Student: The target is a dinitrogenase iron-molybdenum cofactor biosynthesis domain-containing protein from Desulfuromonadales: MLSAGRRTMEKIRLCIGSDDERTIADSHMGDTQRFHLYDIFADGKYLFVGTRENSVKEMDHAQGDKMQRIIELLKEVDVFVARRKSPNFMKIAEKTRYQPVVVTQEEIGEIVAALGNRFAELDAFVTRRDNGERSSDIPTF

The starting binder is a nanobody: EVQLVESGGGLVQTGDSLRLSCAASGSKSILDLMAWFRQAPGKQRELVARVTDDGSTTYADFAKVRFTISRDTAKQTVYLQMSSLRPEDTAVYYCAVQENFRSYWGQGTQVTVSS

Co-folded model of the target and the binder:
Amino acid sequence: MLSAGRRTMEKIRLCIGSDDERTIADSHMGDTQRFHLYDIFADGKYLFVGTRENSVKEMDHAQGDKMQRIIELLKEVDVFVARRKSPNFMKIAEKTRYQPVVVTQEEIGEIVAALGNRFAELDAFVTRRDNGERSSDIPTF
Amino acid sequence: EVQLVESGGGLVQTGDSLRLSCAASGSKSILDLMAWFRQAPGKQRELVARVTDDGSTTYADFAKVRFTISRDTAKQTVYLQMSSLRPEDTAVYYCAVQENFRSYWGQGTQVTVSS
């Protein structure tokens, strides 16, 4: 069994992009209107933490890398959740501490439940990144 | 629908103690999780501590030594005992609960720690 490693608190903060507050966005992260933050726990419990507006959505030109600015906007997020792999998700996987994951569900409530039910597996990915791993492998949950 | 009212915040000096309370009303069942979060200006809302319906507790690293979470199930109330307060603990402290997969938040109580 994989443990949390060096983590002393069993909590993962998810970022889920959404344009309608109920379903995960199918668009690229740079074009998503809002990010919903959830804390999930090893015991299957969770809390909705809040919503962040995507302030970088209106950046049209060479103002810098949109993905890097989204990452800076969403400090302390552990996991970025998307419906599809994308070039931006590959960049996150290769270059940052954040864990991208792909999910097959559309409803945010189902996504949060699914990730919570597989908390130990997800936590192993997050822990490897806390320890410096930068794999391009993006798991699907 | 669950309604949460925090109390106990205020202005205190470095080294002081403070006890926060959060009373939950309107619940139809046992609250699965009660928790304290905090948010300082310009920062993300962060977990301080949580307590589950079976009494298990979890603390953020910064809170582990100096803060104690507890709940009174009969009163549907969660407490945060804070000791050895530092200016870095200055924040709005929020109560949060989970009931039947729904999350509810209080409006927050300000804690300000001066030197």

How does it sit?

Tutor: All structures and binding outcomes here come from computation, not measurement, and residues are numbered sequentially along each chain. The binder's CDR3 and framework Trp105 hydrogen-bond to the backbone of a target strand, at Tyr46 and Phe48. Binder Leu33, Phe37 and Ala96 rest against target Leu47, while CDR1 and CDR2 meet target Phe41, Asp43 and Lys45. This design is our first baseline.

Student: What's the predicted effect on binding of methionines in place of binder Phe101 and Arg102, with arginine in place of Ser103?

Tutor: Negative, strongly so. No reliable pose emerges. Phe101 and Ser103 both hydrogen-bond to the target strand in the baseline, and Ser103 nestles against target Leu47 and Phe48. A long, charged arginine may fit poorly there, but the three substitutions can't be separated.

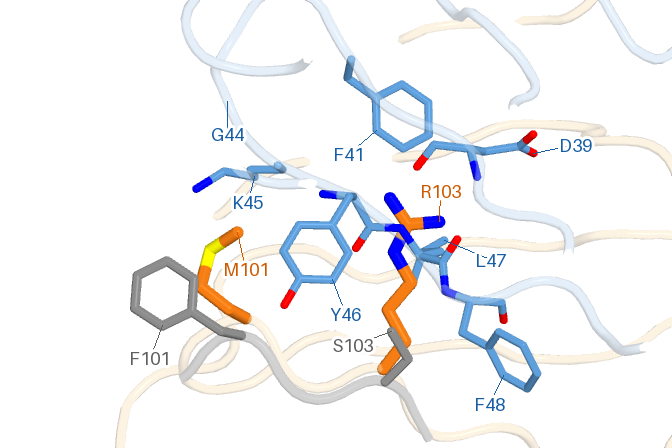
Arginine at 103 and methionine at 101, overlaid on the earlier pose near target Tyr46, Leu47 and Phe48, with old side chains gray, new ones orange and target residues blue. Here and below, any dashes link polar atoms that lie close in one sampled model; the discussion ignores those that don't recur across predictions.

Student: Is a variant with serines in place of Thr52 and Asp54, and proline in place of Arg102, predicted to bind worse than the baseline?

Tutor: Yes, far worse, with no dependable placement. Of the original three, only Thr52 has a steady contact, with target Lys45. Proline might distort CDR3, though the contacts don't identify a cause.

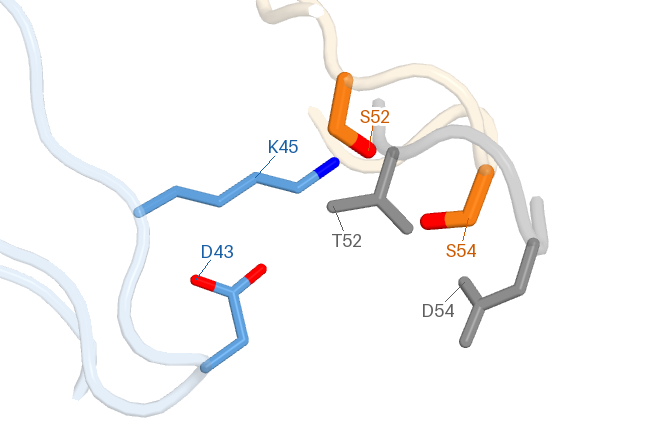
Serines at 52 and 54, beside target Asp43 and Lys45.

Student: Is modelled binding impaired by proline in place of Phe101?

Tutor: Not at all; it's enhanced, and this becomes the baseline. Both residues make a backbone hydrogen bond to target Tyr46, so the contacts don't explain the gain. Proline restricts the backbone and may hold the loop in a suitable shape.

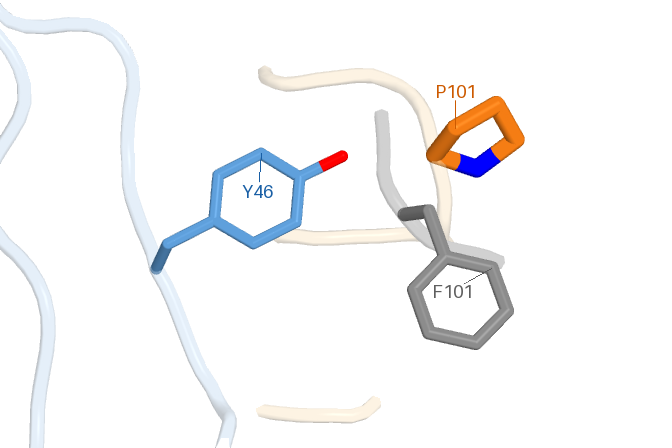
Proline at 101, beside target Tyr46.

Student: Tell me what serines in place of Thr52 and Thr58, with leucine in place of Tyr59, do to predicted affinity.

Tutor: They raise it, and all three carry forward. Position 52 trades packing against target Lys45 for a hydrogen bond to target Asp43. Ser58 and Leu59 only brush the target loop around Met9. Elsewhere, binder Asp32 gains a salt bridge to target Lys45, and binder Gln44 a hydrogen bond to target Lys75's backbone. Better polar pairing plausibly helps, though no single substitution can take credit.

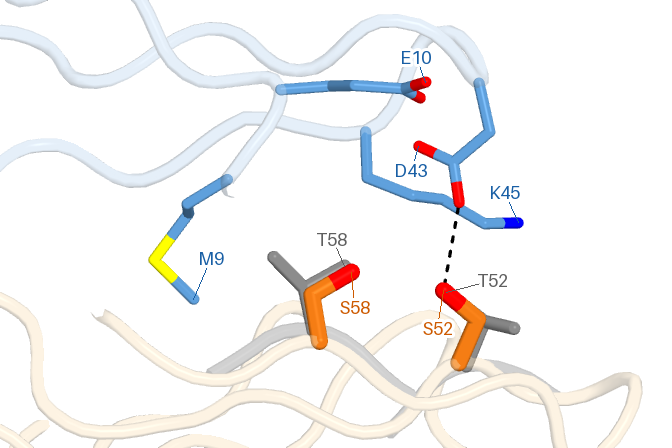
Serines at 52 and 58, with target Met9, Glu10, Asp43 and Lys45.

Student: I'm curious whether tyrosine in place of Val97 leaves the target bound more firmly in the model.

Tutor: No, much less firmly. Either residue just grazes target Leu47, but binder Asp32 loses its packing on target Lys45, and binder Gln44 its bond to target Lys75. The effect seems indirect, perhaps because valine helps set the base of CDR3.

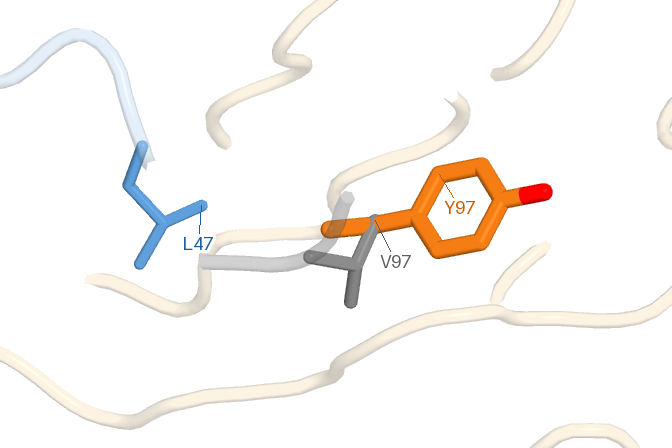
Tyrosine at 97, near target Leu47.

Student: Suppose we introduce arginine in place of Leu33, and glycines in place of Leu59 and Ala96. What happens to computed binding?

Tutor: It decreases sharply, and the pose becomes uncertain. Leu33 normally lies against target Phe41, Lys45 and Leu47, and Ala96 against that same leucine. Adding charge while removing a methyl group probably spoils this largely nonpolar patch, although the contributions are entangled.

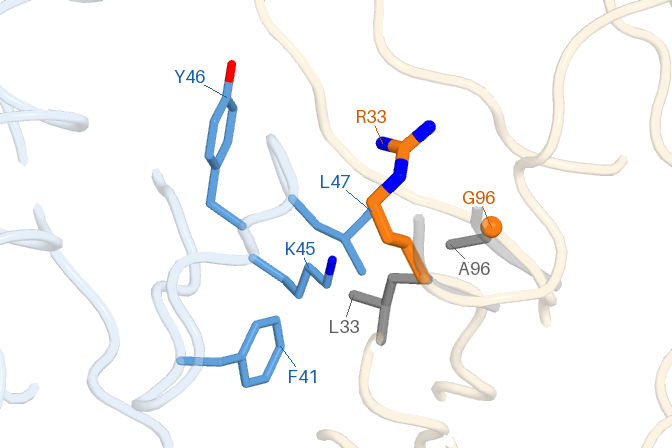
Arginine at 33 and glycine at 96, overlaid on the earlier pose near target Phe41, Lys45 and Leu47.

Student: What's the predicted effect of asparagine in place of Arg50, phenylalanine in place of Leu59 and threonine in place of Val97?

Tutor: Strongly negative. Arg50 packs against target Phe41 and forms a salt bridge with target Asp43, whereas asparagine only skims target Met9 and Phe41. Positions 59 and 97 keep their faint contacts. Binder Asp32 also loses its salt bridge, and binder Asn100 its hydrogen bond to target Tyr46. With so much shifting, we can't single out Arg50.

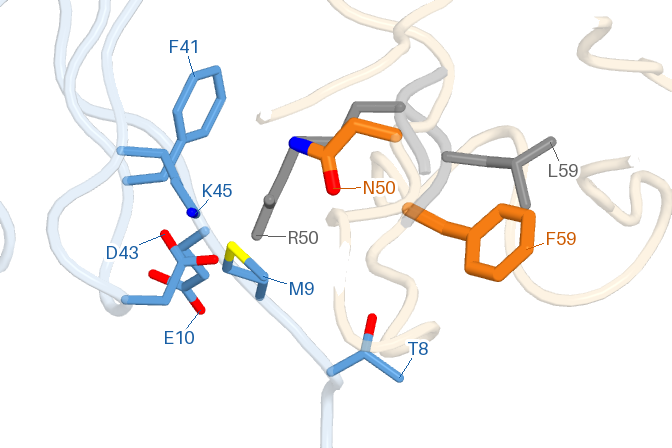
Asparagine at 50 and phenylalanine at 59, with target Thr8, Met9, Phe41 and Asp43.

Student: Is a variant with glutamate in place of Leu33, serine in place of Pro101 and isoleucine in place of Ser103 expected to bind worse?

Tutor: Yes, far worse, and it finds no convincing pose. Charge again enters the nonpolar patch, while both CDR3 substitutions alter residues that hydrogen-bond to the target strand. Any of them could be responsible.

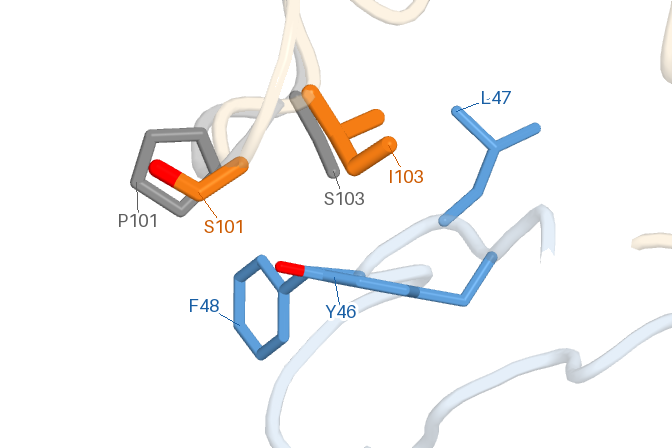
Isoleucine at 103 and serine at 101, overlaid on the earlier pose near target Tyr46, Leu47 and Phe48.

Student: Is predicted binding impaired by serine in place of Lys28?

Tutor: No, it's about the same. Neither residue makes steady contact with the target, which probably explains the indifference. The baseline keeps lysine.

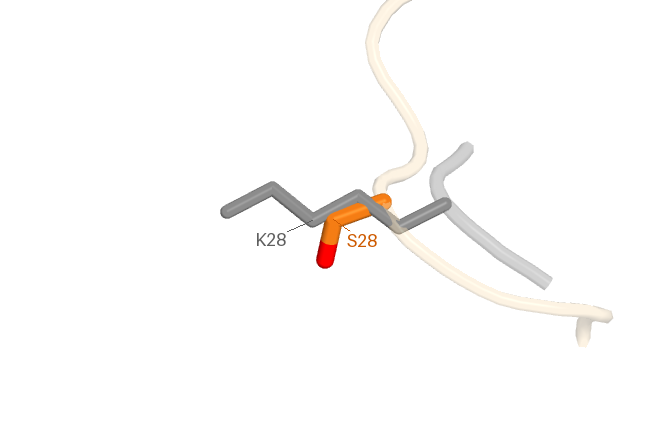
Serine at 28, with no target residue close enough to draw.

Student: What does tyrosine in place of Asp32 do to modelled affinity?

Tutor: It lowers it greatly. Tyrosine still lies against target Lys45 but, being uncharged, cannot keep the salt bridge. Binder Gln44 also loses its bond to target Lys75. The lysine seems to prefer an acidic partner.

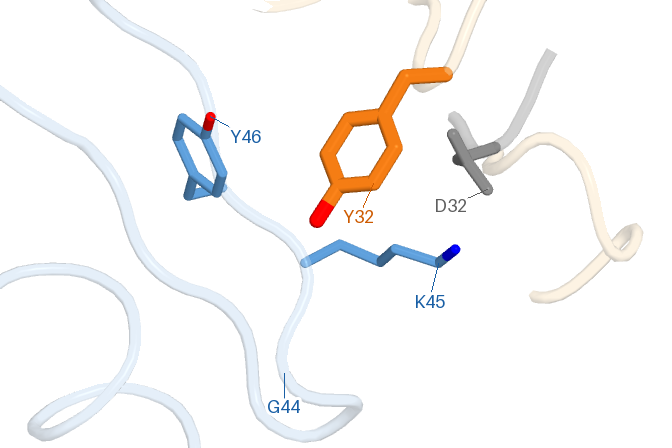
Tyrosine at 32, near target Gly44, Lys45 and Tyr46.

Student: Would tyrosine in place of Ala96 be expected to hold the target more firmly?

Tutor: No, far less firmly, with no credible pose. Alanine sits directly against target Leu47, and an aromatic ring probably can't fit there. Alanine may be just the size this spot takes.

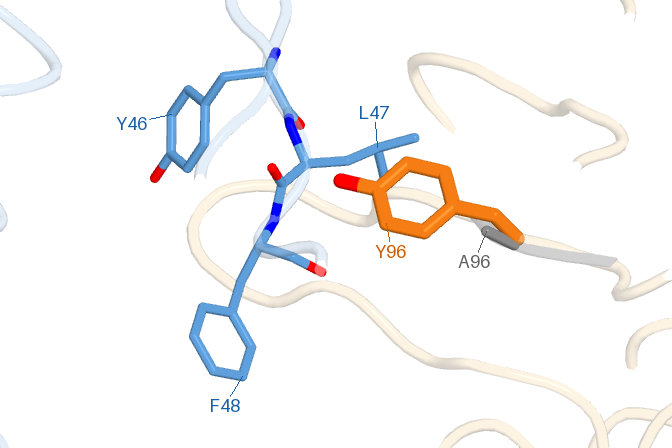
Tyrosine at 96, overlaid on the earlier pose near target Tyr46, Leu47 and Phe48.

Student: Suppose we put serine in place of Lys28, threonine in place of Ser56, and glycines in place of Arg50 and Asn100. What happens to predicted binding?

Tutor: It increases, and all four join the baseline. Thr56 makes a new contact with target Met9, while binder Ser58 gains target Phe41 and binder Ser52 gains target Lys45. There are costs: Arg50's contacts vanish, binder positions 100 and 101 lose their hydrogen bonds to target Tyr46, and binder Asp54 nears the like-charged target Asp43. Perhaps removing arginine lets CDR2 settle closer. Ser28 made little difference alone, and the others aren't isolated, but Arg50's salt bridge is evidently dispensable here.

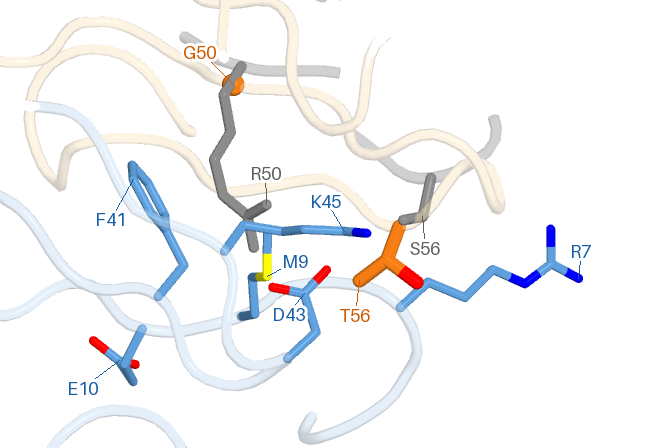
Glycine at 50 and threonine at 56, with target Met9, Phe41 and Asp43.

Student: On this baseline, what's the computed effect of tyrosine in place of Asp32?

Tutor: Strongly negative again, this time without a trustworthy pose. The substitution removes the acid paired with target Lys45, and the same result in two backgrounds strengthens the case for that salt bridge.

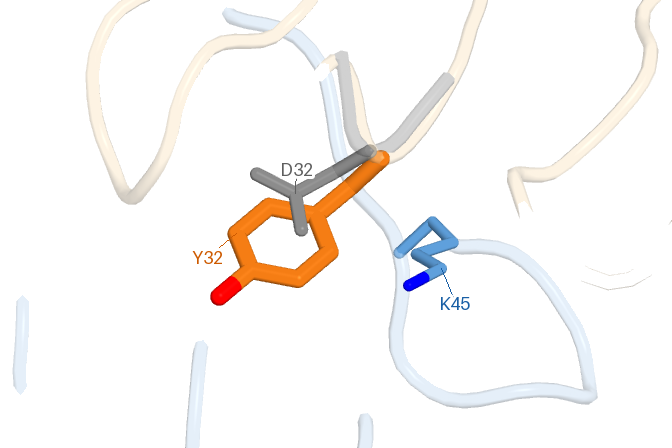
Tyrosine at 32, overlaid on the earlier pose beside target Lys45.

Student: Is a variant with alanine in place of Gly100 predicted to bind worse?

Tutor: No, it's roughly equivalent. Glycine only brushes target Tyr46 and alanine has no steady contact, so little seems at stake. Glycine stays.

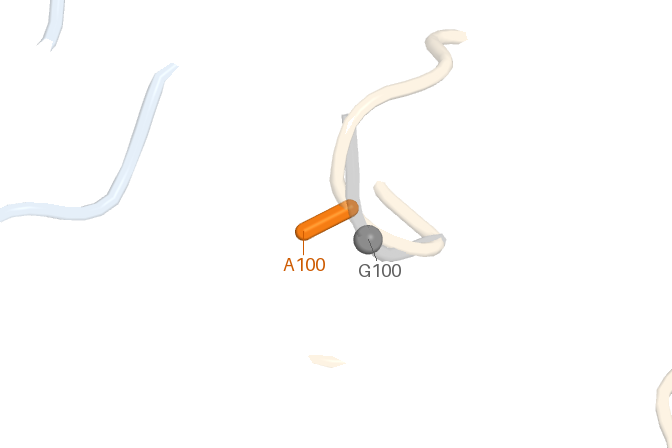
Alanine at 100, with no target residue within drawing range.

Student: Is modelled binding impaired by lysine in place of Leu33?

Tutor: Yes, severely, and no clear pose remains. Here position 33 changes alone. Lysine would bring a positive charge against target Phe41 and Leu47, right beside target Lys45. A need for nonpolar packing would also fit the arginine and glutamate variants.

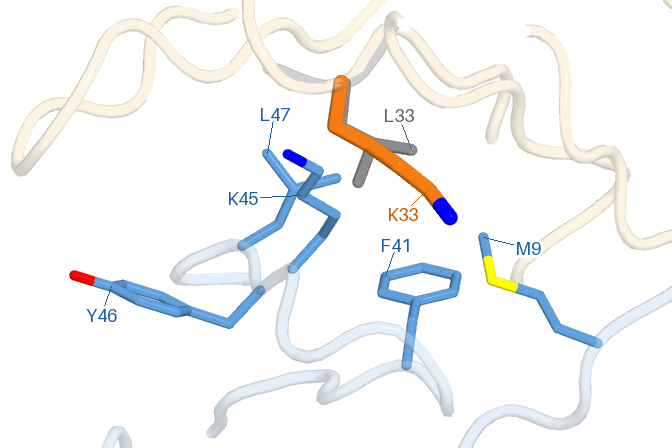
Lysine at 33, overlaid on the earlier pose near target Phe41, Lys45 and Leu47.

Student: Tell me what glutamine in place of Thr56, valine in place of Thr57 and phenylalanine in place of Gln98 do to expected affinity.

Tutor: They lower it greatly, leaving the placement unresolved. In the baseline, Thr56 touches target Met9, Thr57 pairs backbone to backbone with target Arg7 and Met9, and Gln98 hydrogen-bonds to target Tyr46's backbone. Phenylalanine's side chain can't make that bond, but the CDR2 substitutions may matter too.

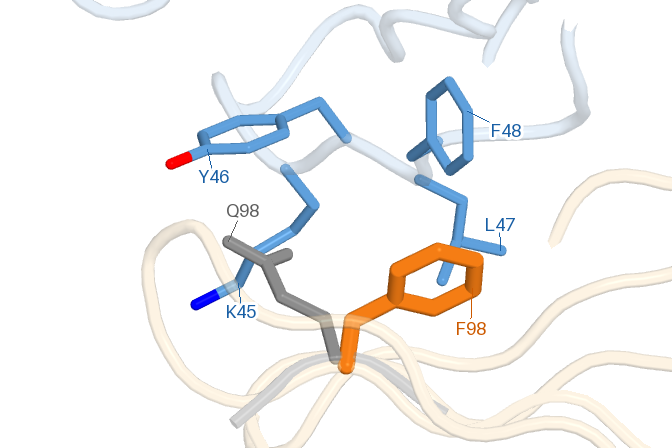
Phenylalanine at 98, overlaid on the earlier pose near target Lys45, Tyr46, Leu47 and Phe48.

Student: Do valines in place of Asp32 and Leu33, with tryptophan in place of Ser58, leave the target bound more firmly in the prediction?

Tutor: No, less firmly. Val32 loses the salt bridge to target Lys45, although binder Asp54 gains one. The shorter Val33 keeps only target Phe41. Trp58 lies against target Glu10, Phe41 and Asp43 but gives up serine's bond to target Met9's backbone. Binder Gln98 shifts its hydrogen bond from target Tyr46 to Phe48, while binder Arg45 and Trp105 lose theirs to target Arg13 and Phe48. The new contacts apparently don't repay the losses.

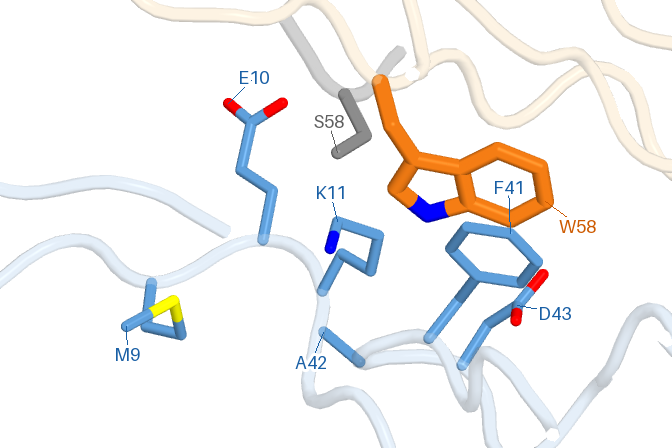
Tryptophan at 58, with target Met9, Glu10, Phe41 and Asp43.

Student: Which design is best overall?

Tutor: The baseline carrying Ser28, Gly50, Ser52, Thr56, Ser58, Leu59, Gly100 and Pro101. It has a confident modelled interface and is predicted to bind far better than the start: EVQLVESGGGLVQTGDSLRLSCAASGSSSILDLMAWFRQAPGKQRELVAGVSDDGTTSLADFAKVRFTISRDTAKQTVYLQMSSLRPEDTAVYYCAVQEGPRSYWGQGTQVTVSS

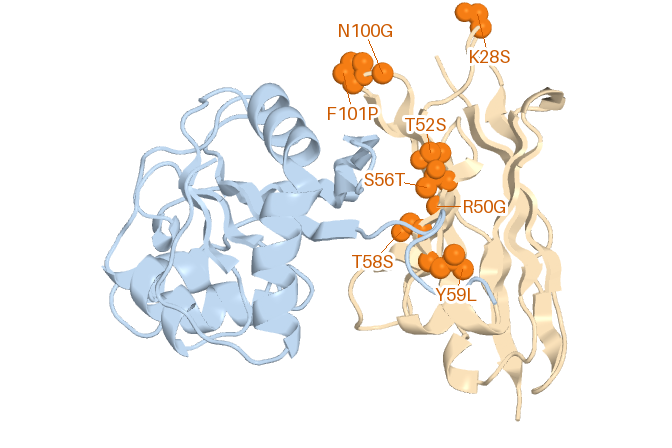
The final complex, with the target pale blue, the binder pale orange and side chains that differ from the start as orange spheres.

Student: So what does this target want from a binder?

Tutor: The predictions favor nonpolar cover for target Phe41 and Leu47, supplied by binder Leu33, the small Ala96, and framework Phe37 and Leu47. They favor an acid at binder position 32 for target Lys45, which binder Asp53 also pairs with in the best design.

Around that core, binder Gln98, Ser103 and Trp105 hydrogen-bond to the target strand's backbone, and proline is preferred to phenylalanine at 101. In CDR2, the favored combination is small and mostly polar: Gly50, Ser52 for target Asp43, and Thr56, Thr57 and Ser58 along the target loop around Met9, though their individual contributions are untested.

Binder positions 28 and 100 appear tolerant of the small residues tried. The predictions argue against charge at 33, tyrosine at 96 or 97, and giving up the acid at 32.